# Mutating a minibinder against an archaeal nucleotidyltransferase domain

The target was an archaeal polymerase beta nucleotidyltransferase domain-containing protein.

Target sequence: MMTLLKNNAAKILTVFSLSPGSRLNRKTLQEKTKMNNIILDKTINQLVNFNFLSKDKNFFLLNFKNKETRDILKIISEDYNKLKQMPLYSYFMILDIFEEISKIKNIGNVYLFGSYSKLIFKENSDIDFAVVSEKVNKKEVNKTIQKLEKRFNKKIEMHFFTKEFYKNKKDPLVKEIIQQGVKLN

Starting binder: MSKKEKLKKIQNMVEELFEQLAELEEKLDKAGLATNNPEIREKYDDFGMFLLDVLDKVDEEEKQ

Computed backbone of the complex, before any changes:
């Protein structure tokens, strides 16, 4: 169930979690999630088939009578609150970036920090991530990041650390990541 | 009235409120009130979240 409800389902359920009483049509869901139309339709159908959503003509609604729906919405809300309810487009972008980074072998611990984690980012702000790993292939990470930078038209800065990160608490950058960043995994 | 019956009545009332909330949203949208007044949209969404919280509390009480 959770593997099926990763980013695609999570995006749709996040939109509904912010408007639990709403009837949303397909167009509104596409506009808010920016999902590919084929993927959007497939994901909506799965959520209906699993009873997380109900369909009423051209509208979709939360199936709030289903306790499993309410339970998953708590998880969805906790995840969104962890990133301080940042604007949805930015939140979904962070989810997509993290999903691709997570596919990299030995990626280790991943933190979001900087202006995005503090909610002071602007249109031209860099997105700052920290990776704490002994074994990650930095070239593979940088190649993945270059593709993501083109996809989102954003600069993504990756900061690599070993396990010494946890011992270097006096380092100003380490302090910022620990104190003001968000661990994504 | 038993505890189980009282909790079910609350659940039914919340269900009716969600149905009314969906109708209200449609009317607010047609009138442009939600689009032109972000505060109205915010309070509408907060009310939906409150209704979900009520259902969660009912679920907790039923397990006791």
């Amino acid at each position: 169930m959770m593997t099926l409800l990763k980013n695609n389902a999570a995006k749709i359920l996040t939109v509904f979690s912010l408007s639990p009483g709403s009837r949303l049509n397909r167009k509104t869901l596409q506009e808010k999630t920016k999902m590919n139309n084929i993927i959007l339709d497939k994901t909506i159908n799965q959520l209906v088939n699993f009873n997380f959503l109900s369909k009423d003509k051209n509208f979709f609604l939360l199936n709030f009578k289903n306790k499993e729906t309410r339970d998953i919405l708590k998880i969805i809300s906790e995840d969104y609150n962890k990133l301080k309810q940042m604007p949805l487009y930015s939140y979904f972008m962070i989810l997509d970036i993290f999903e691709e980074i997570s596919k990299i072998k030995n990626i280790g611990n991943v933190y979001l920090f900087g202006s995005y984690s503090k909610l002071i980012f602007k249109e031209n702000s860099d997105i700052d991530f920290a990776v704490v790993s002994e074994k990650v292939n930095k070239k593979e990470v940088n190649k993945t990041i270059q593709k993501l930078e083109k996809r989102f038209n954003k600069k993504i800065e990756m900061h690599f650390f070993t396990k010494e990160f946890y011992k270097n608490k006096k380092d100003p950058l380490v302090k910022e990541i620990i104190q003001q960043g968000v661990k994504l995994n | 009235m038993s505890k189980k019956e009282k909790l079910k009545k609350i659940q039914n009332m919340v269900e009716e409120l969600f149905e009314q909330l969906a109708e209200l949203e449609e009317k607010l949208d047609k009138a442009g009130l939600a689009t032109n007044n972000p505060e109205i949209r915010e309070k509408y969404d907060d009310f939906g979240m409150f209704l979900l919280d009520v259902l969660d509390k009912v679920d907790e009480e039923e397990k006791q």

All structures and binding effects here were computed rather than measured.

1. F18R+Y44R+D59S+K63Y was flagged as probably looser than the starting template. The variant could not be placed reliably on the target. Among the residues replaced, Phe18 had covered target Pro20, Gly21 and Phe64, and Asp59 had formed a salt bridge with target Arg70. Either loss could have mattered.

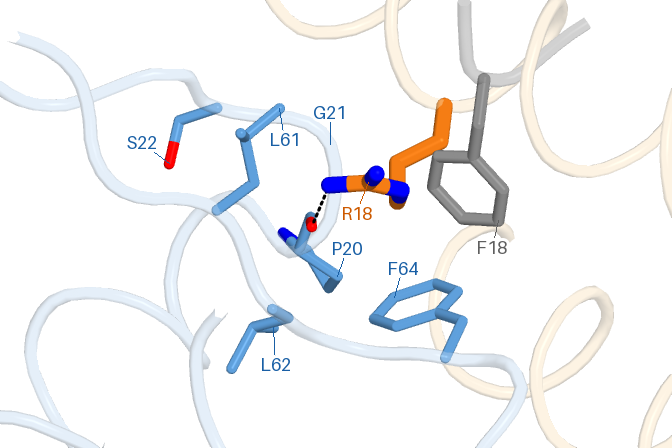
F18R near target Pro20, Gly21 and Phe64, with the old side chain gray, the new one orange and target residues blue. The close-ups each come from a single predicted structure, whose polar contacts are dashed; the text follows the consensus of the predictions, so the two can differ.

2. After E25Y+L55W, the binder showed a predicted loss in affinity. Glu25, on the first helix, had hydrogen-bonded to target Ser22 and the Arg23 backbone, while Leu55, on the second, had leaned against target Arg70. The large rings may have been hard to accommodate, but no dependable complex emerged to show it.

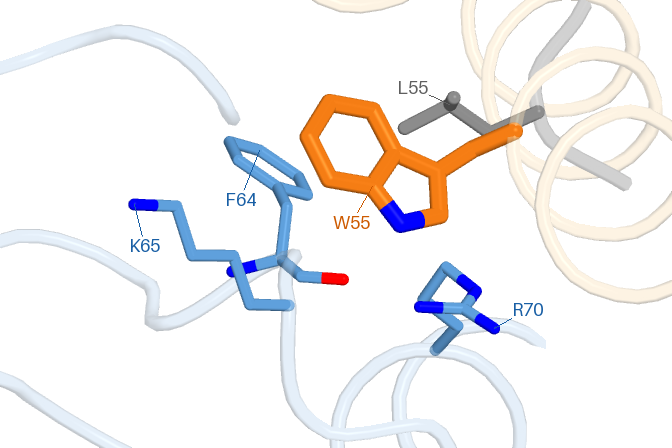
L55W beside target Phe64, Lys65 and Arg70.

3. E15L+A22V+E25R+Y44F undermined the modelled interaction. The binding position became uncertain. The mutations removed Glu15's salt bridge partner role with target Lys65 and the Tyr44 hydroxyl, and put a positive residue at 25, near target Arg23. None could be blamed individually.

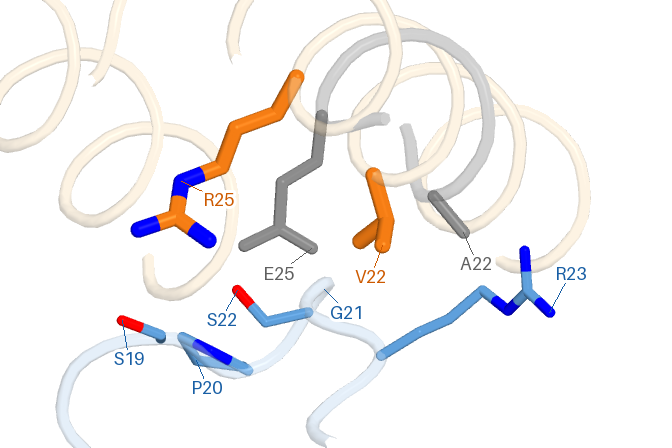
E25R and A22V near target Ser22 and Arg23, with the variant laid onto the template's pose.

4. Once M49K+D59N was made, the binder was expected to grip about as tightly as the template. Lys49 kept methionine's contacts with target Leu18 and Pro20, plausibly through its long hydrocarbon stem. Asn59 traded the Arg70 salt bridge for a hydrogen bond to target Asp71, and binder Glu60 paired with target Lys74. Gains may have offset losses, and the template stayed.

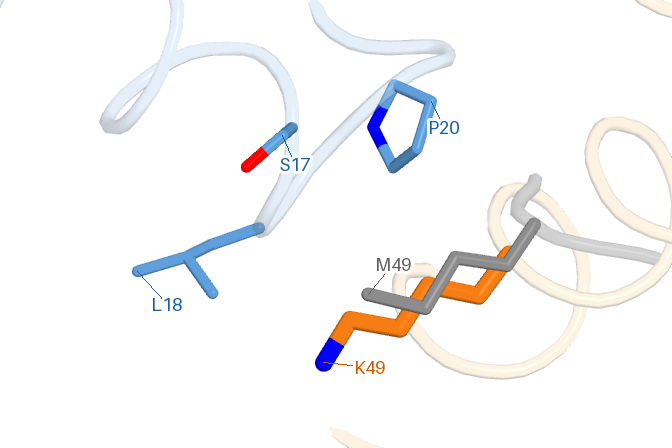
M49K next to target Leu18 and Pro20.

5. In a word, the prediction for D45E was "better". Asp45, on the second helix, had hydrogen-bonded to target Ser19, whereas the longer glutamate bonded to target Asn81 and Gln85. The whole binder shifted, with Ala22 settling against target Gly21 and Ser22 as Phe18 and Leu21 left Gly21. The benefit may have come from this reseating as much as from the new bonds. This variant became the template.

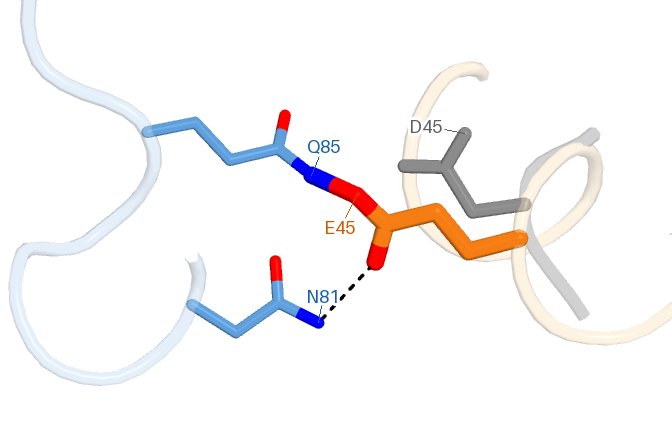
D45E with target Asn81 and Gln85, with the old binder laid onto the new pose.

6. With E25L, the complex was predicted to form as readily as before. In the shifted pose, Glu25 hydrogen-bonded to target Ser19, while leucine only grazed Leu18 and Ser19. That bond was apparently dispensable, but leucine offered no advantage and was not kept.

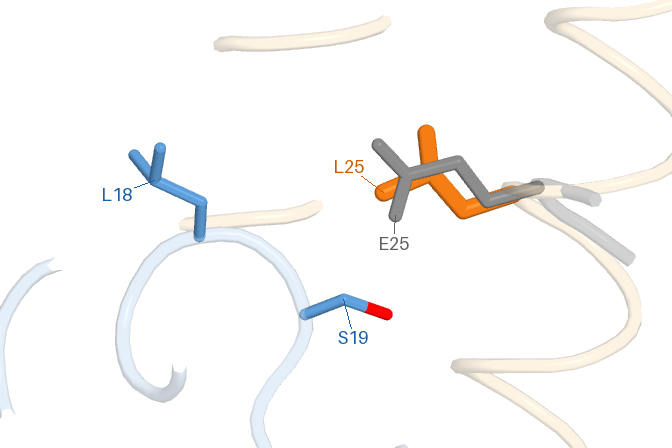
E25L near target Leu18 and Ser19.

7. F18D was flagged as probably far looser than the template. Phe18 had rested against target Pro20 and Phe64, and with aspartate there, no trustworthy binding position was found. A short, charged side chain is costly to shield from water and covers little of such a nonpolar patch. This lone mutation suggested that Phe18 was an anchor.

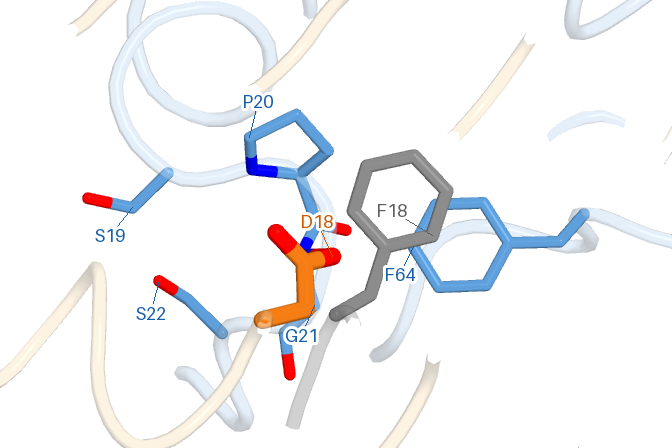
F18D facing target Pro20 and Phe64.

8. After L55S+D56K, computed affinity fell sharply. The model no longer settled on a reliable complex. Leu55 had touched target Phe64 and Arg70, and Asp56 had formed salt bridges with target Lys67, Arg70 and Lys74. Serine offered less nonpolar surface and lysine brought positive charge to a positive cluster, so both were plausible causes.

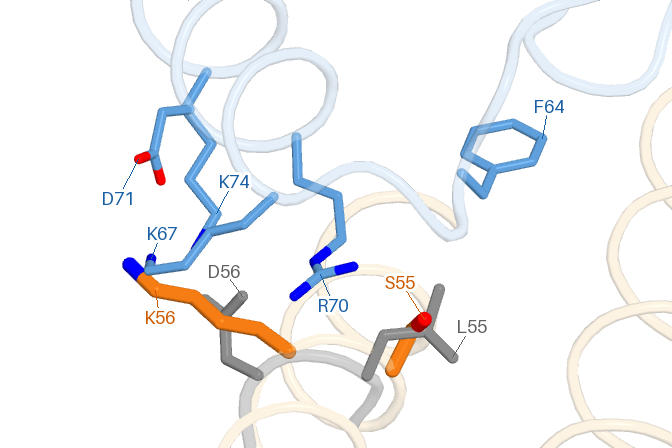
D56K and L55S near target Phe64, Lys67, Arg70 and Lys74, with the variant laid onto the template's pose.

9. E45N+D53N reinforced the predicted interaction. Asn45 kept glutamate's hydrogen bonds to target Asn81 and Gln85, and Asn53 replaced a salt bridge to target Lys74 with a hydrogen bond. Neutral amides may have served these partners at a lower cost of shedding water, though the contacts alone did not explain the gain. Both mutations entered the template.

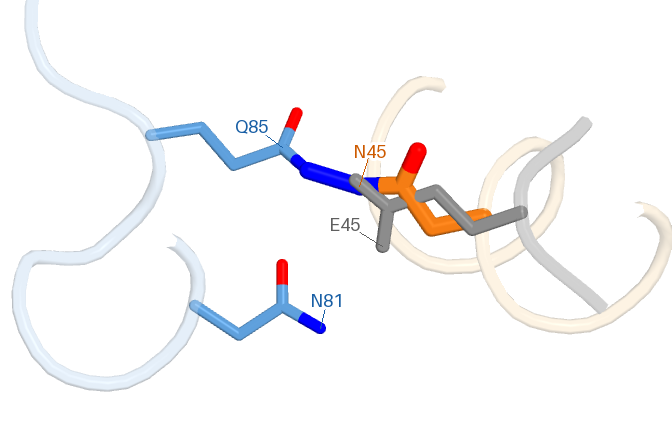
E45N beside target Asn81 and Gln85.

10. With E15R+E25Q+Y44I+N45H, the binder was expected to grip more loosely. Arg15 lost glutamate's contacts with target Phe64 and Lys65, perhaps repelled by the lysine. His45 bonded to target Ser77 instead of Asn81 and Gln85, and Gln25 switched from target Ser19 to the Leu18 backbone. Ile44 found no lasting partner, and binder Arg41 lost its own bond to that backbone.

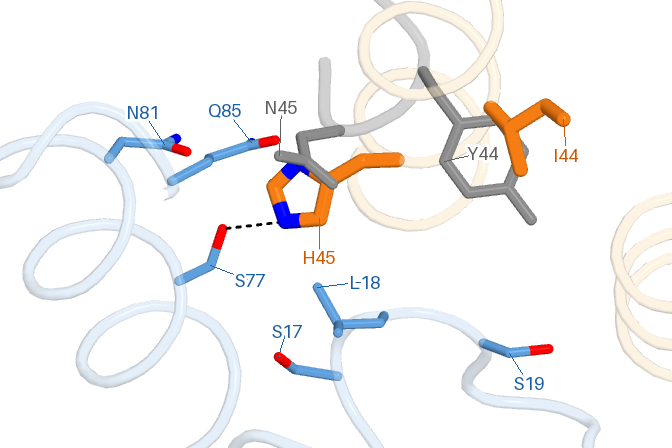
N45H and Y44I among target Leu18, Ser19, Ser77, Asn81 and Gln85.

11. The computed verdict on E15Q+M49I+L55Q+D59Q was "much worse". No credible placement emerged. The variant gave up the salt bridges from Glu15 to target Lys65 and from Asp59 to target Arg70, and made Leu55 polar where it had met target Phe64. It also altered Met49, now beside target Lys74, leaving several possible culprits.

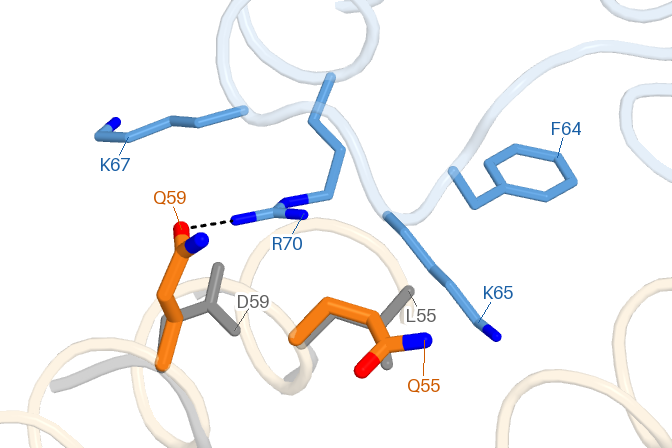
D59Q and L55Q near target Phe64, Lys67 and Arg70.

12. When the binder underwent R41S, its complex was predicted to form less readily. Arg41 had reached from the second helix to hydrogen-bond with the backbone of target Leu18. Serine, presumably too short for that, merely brushed target Gln85. Farther along the helix, Asp56 also lost a contact with target Lys67.

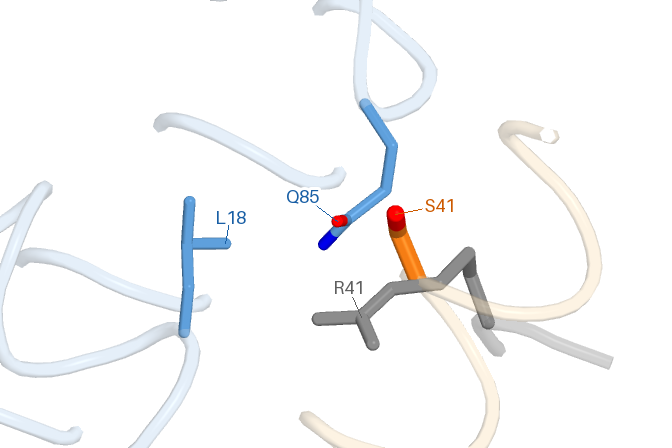
R41S with target Leu18 and Gln85.

13. Y44I was flagged as probably looser than the template. Tyr44 had only skimmed target Leu18 and Ser19, and isoleucine still skimmed Leu18. However, Arg41 lost its bond to the Leu18 backbone, as in variant 10, which also carried Ile44. The tyrosine may have helped position this neighbour one helical turn away.

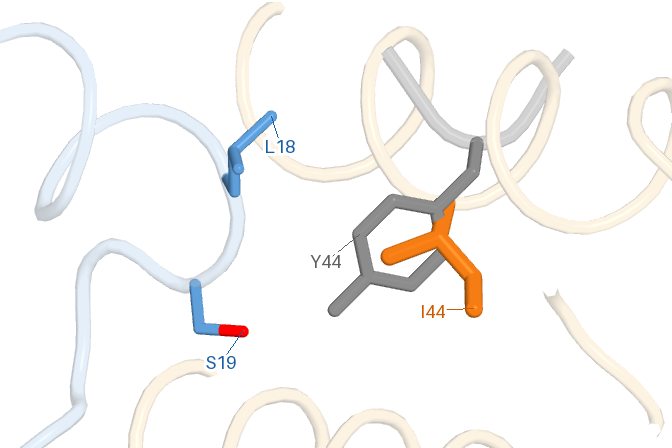
Y44I near target Leu18 and Ser19.

14. After N45T, the binder showed a modelled drop in affinity. Asparagine's hydrogen bonds to target Asn81 and Gln85 gave way to marginal contact. Threonine is polar too, but its hydroxyl sits closer to the backbone and probably could not span the gap that asparagine and glutamate had bridged.

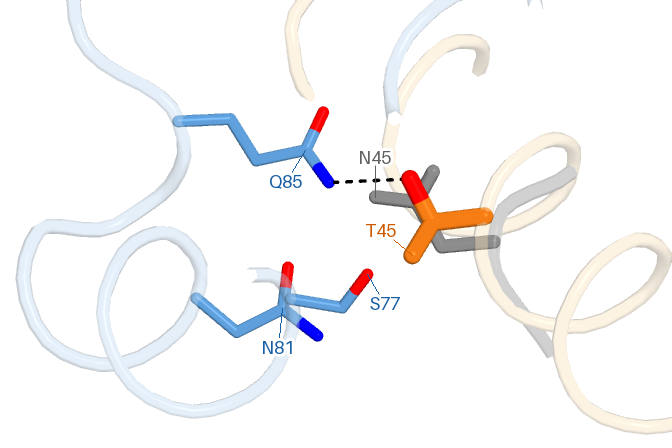
N45T facing target Ser77, Asn81 and Gln85.

15. E15I strengthened the computed interaction. Isoleucine gave up the salt bridge to target Lys65 but still lay against Phe64 and Lys65, and binder Gln11 gained a contact with that lysine. A nonpolar side chain seemingly suited the aromatic ring and the lysine's stem better than a charge did. Leucine here had accompanied a loss in variant 3, but with other mutations and on an earlier template. Ile15 was carried forward.

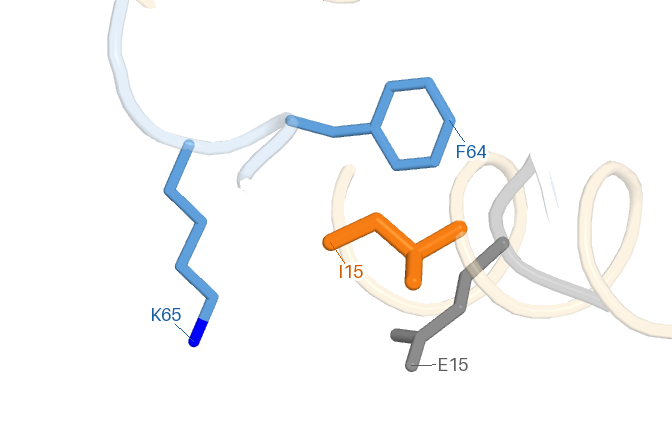
E15I against target Phe64 and Lys65.

16. Once I15Q+D59T was made, the expected grip was looser than the template's. Gln15 hardly reached target Phe64, and Gln11 left target Lys65. Thr59 held target Arg70 by a hydrogen bond instead of a salt bridge. New links from the Leu55 backbone to Arg70 and from Asp56 to target Lys67 apparently did not compensate.

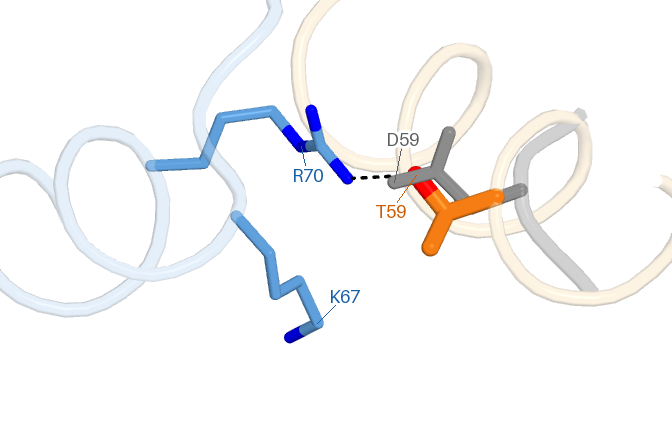
D59T near target Lys67 and Arg70.

17. For E19Y+D46K+G48M+M49F, the one-word prediction was "better". Glu19 had just grazed target Gly21, whereas Tyr19 lay against Gly21 and Leu61. Met48 reached target Pro20, which glycine had not, and Tyr44 joined it there. Phe49 extended methionine's contact with target Lys74 to Ser77 and Glu78. Position 46 had no stable target contact before or after. Broader coverage probably helped, though no mutation was isolated, and all were kept.

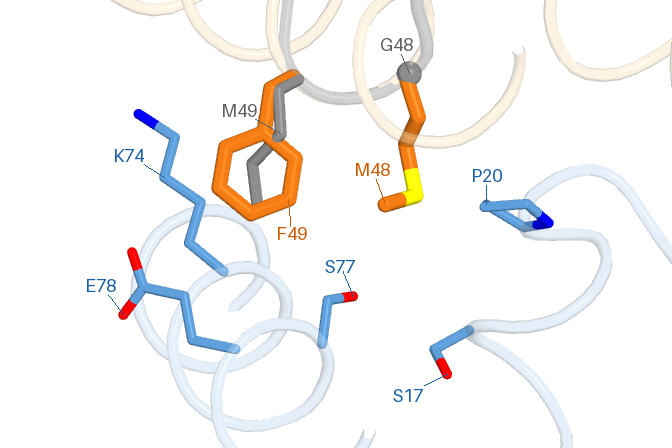
M49F and G48M with target Pro20, Lys74, Ser77 and Glu78.

That variant was the best overall, predicted to bind far better than the start and with a confidently modelled interface. It carried E15I+E19Y+D45N+D46K+G48M+M49F+D53N.

Final binder: MSKKEKLKKIQNMVIELFYQLAELEEKLDKAGLATNNPEIREKYNKFMFFLLNVLDKVDEEEKQ

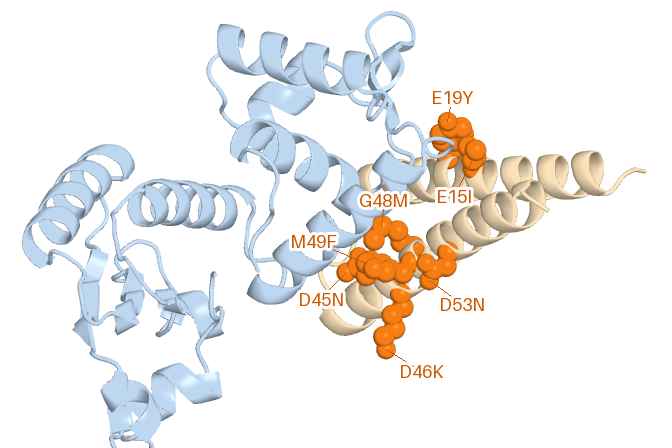
The final complex, with the target pale blue, the binder pale orange and side chains that differ from the start as orange spheres.

For this target, the predictions favored nonpolar cover over Pro20 and Phe64, supplied by binder Phe18 and Ile15 and supported by Leu52. Larger side chains at binder positions 19, 48 and 49 helped as part of a group. Around that core, they favored a long hydrogen-bond donor at binder position 41 for the target's Leu18 backbone, with Tyr44 beside it, and asparagine at 45 and 53, tested together, for target Asn81 and Lys74. Binder Asp56 and Asp59 complemented the positive patch around target Arg70, although one variant tolerated asparagine at 59. Position 25 accepted leucine as well as glutamate.

The clearest things to avoid in the binder were aspartate at 18, serine at 41, isoleucine at 44 and threonine at 45. Positive charge at 15 or 56 and replacement of Leu55 also looked unfavorable, but only ever in combination with other mutations.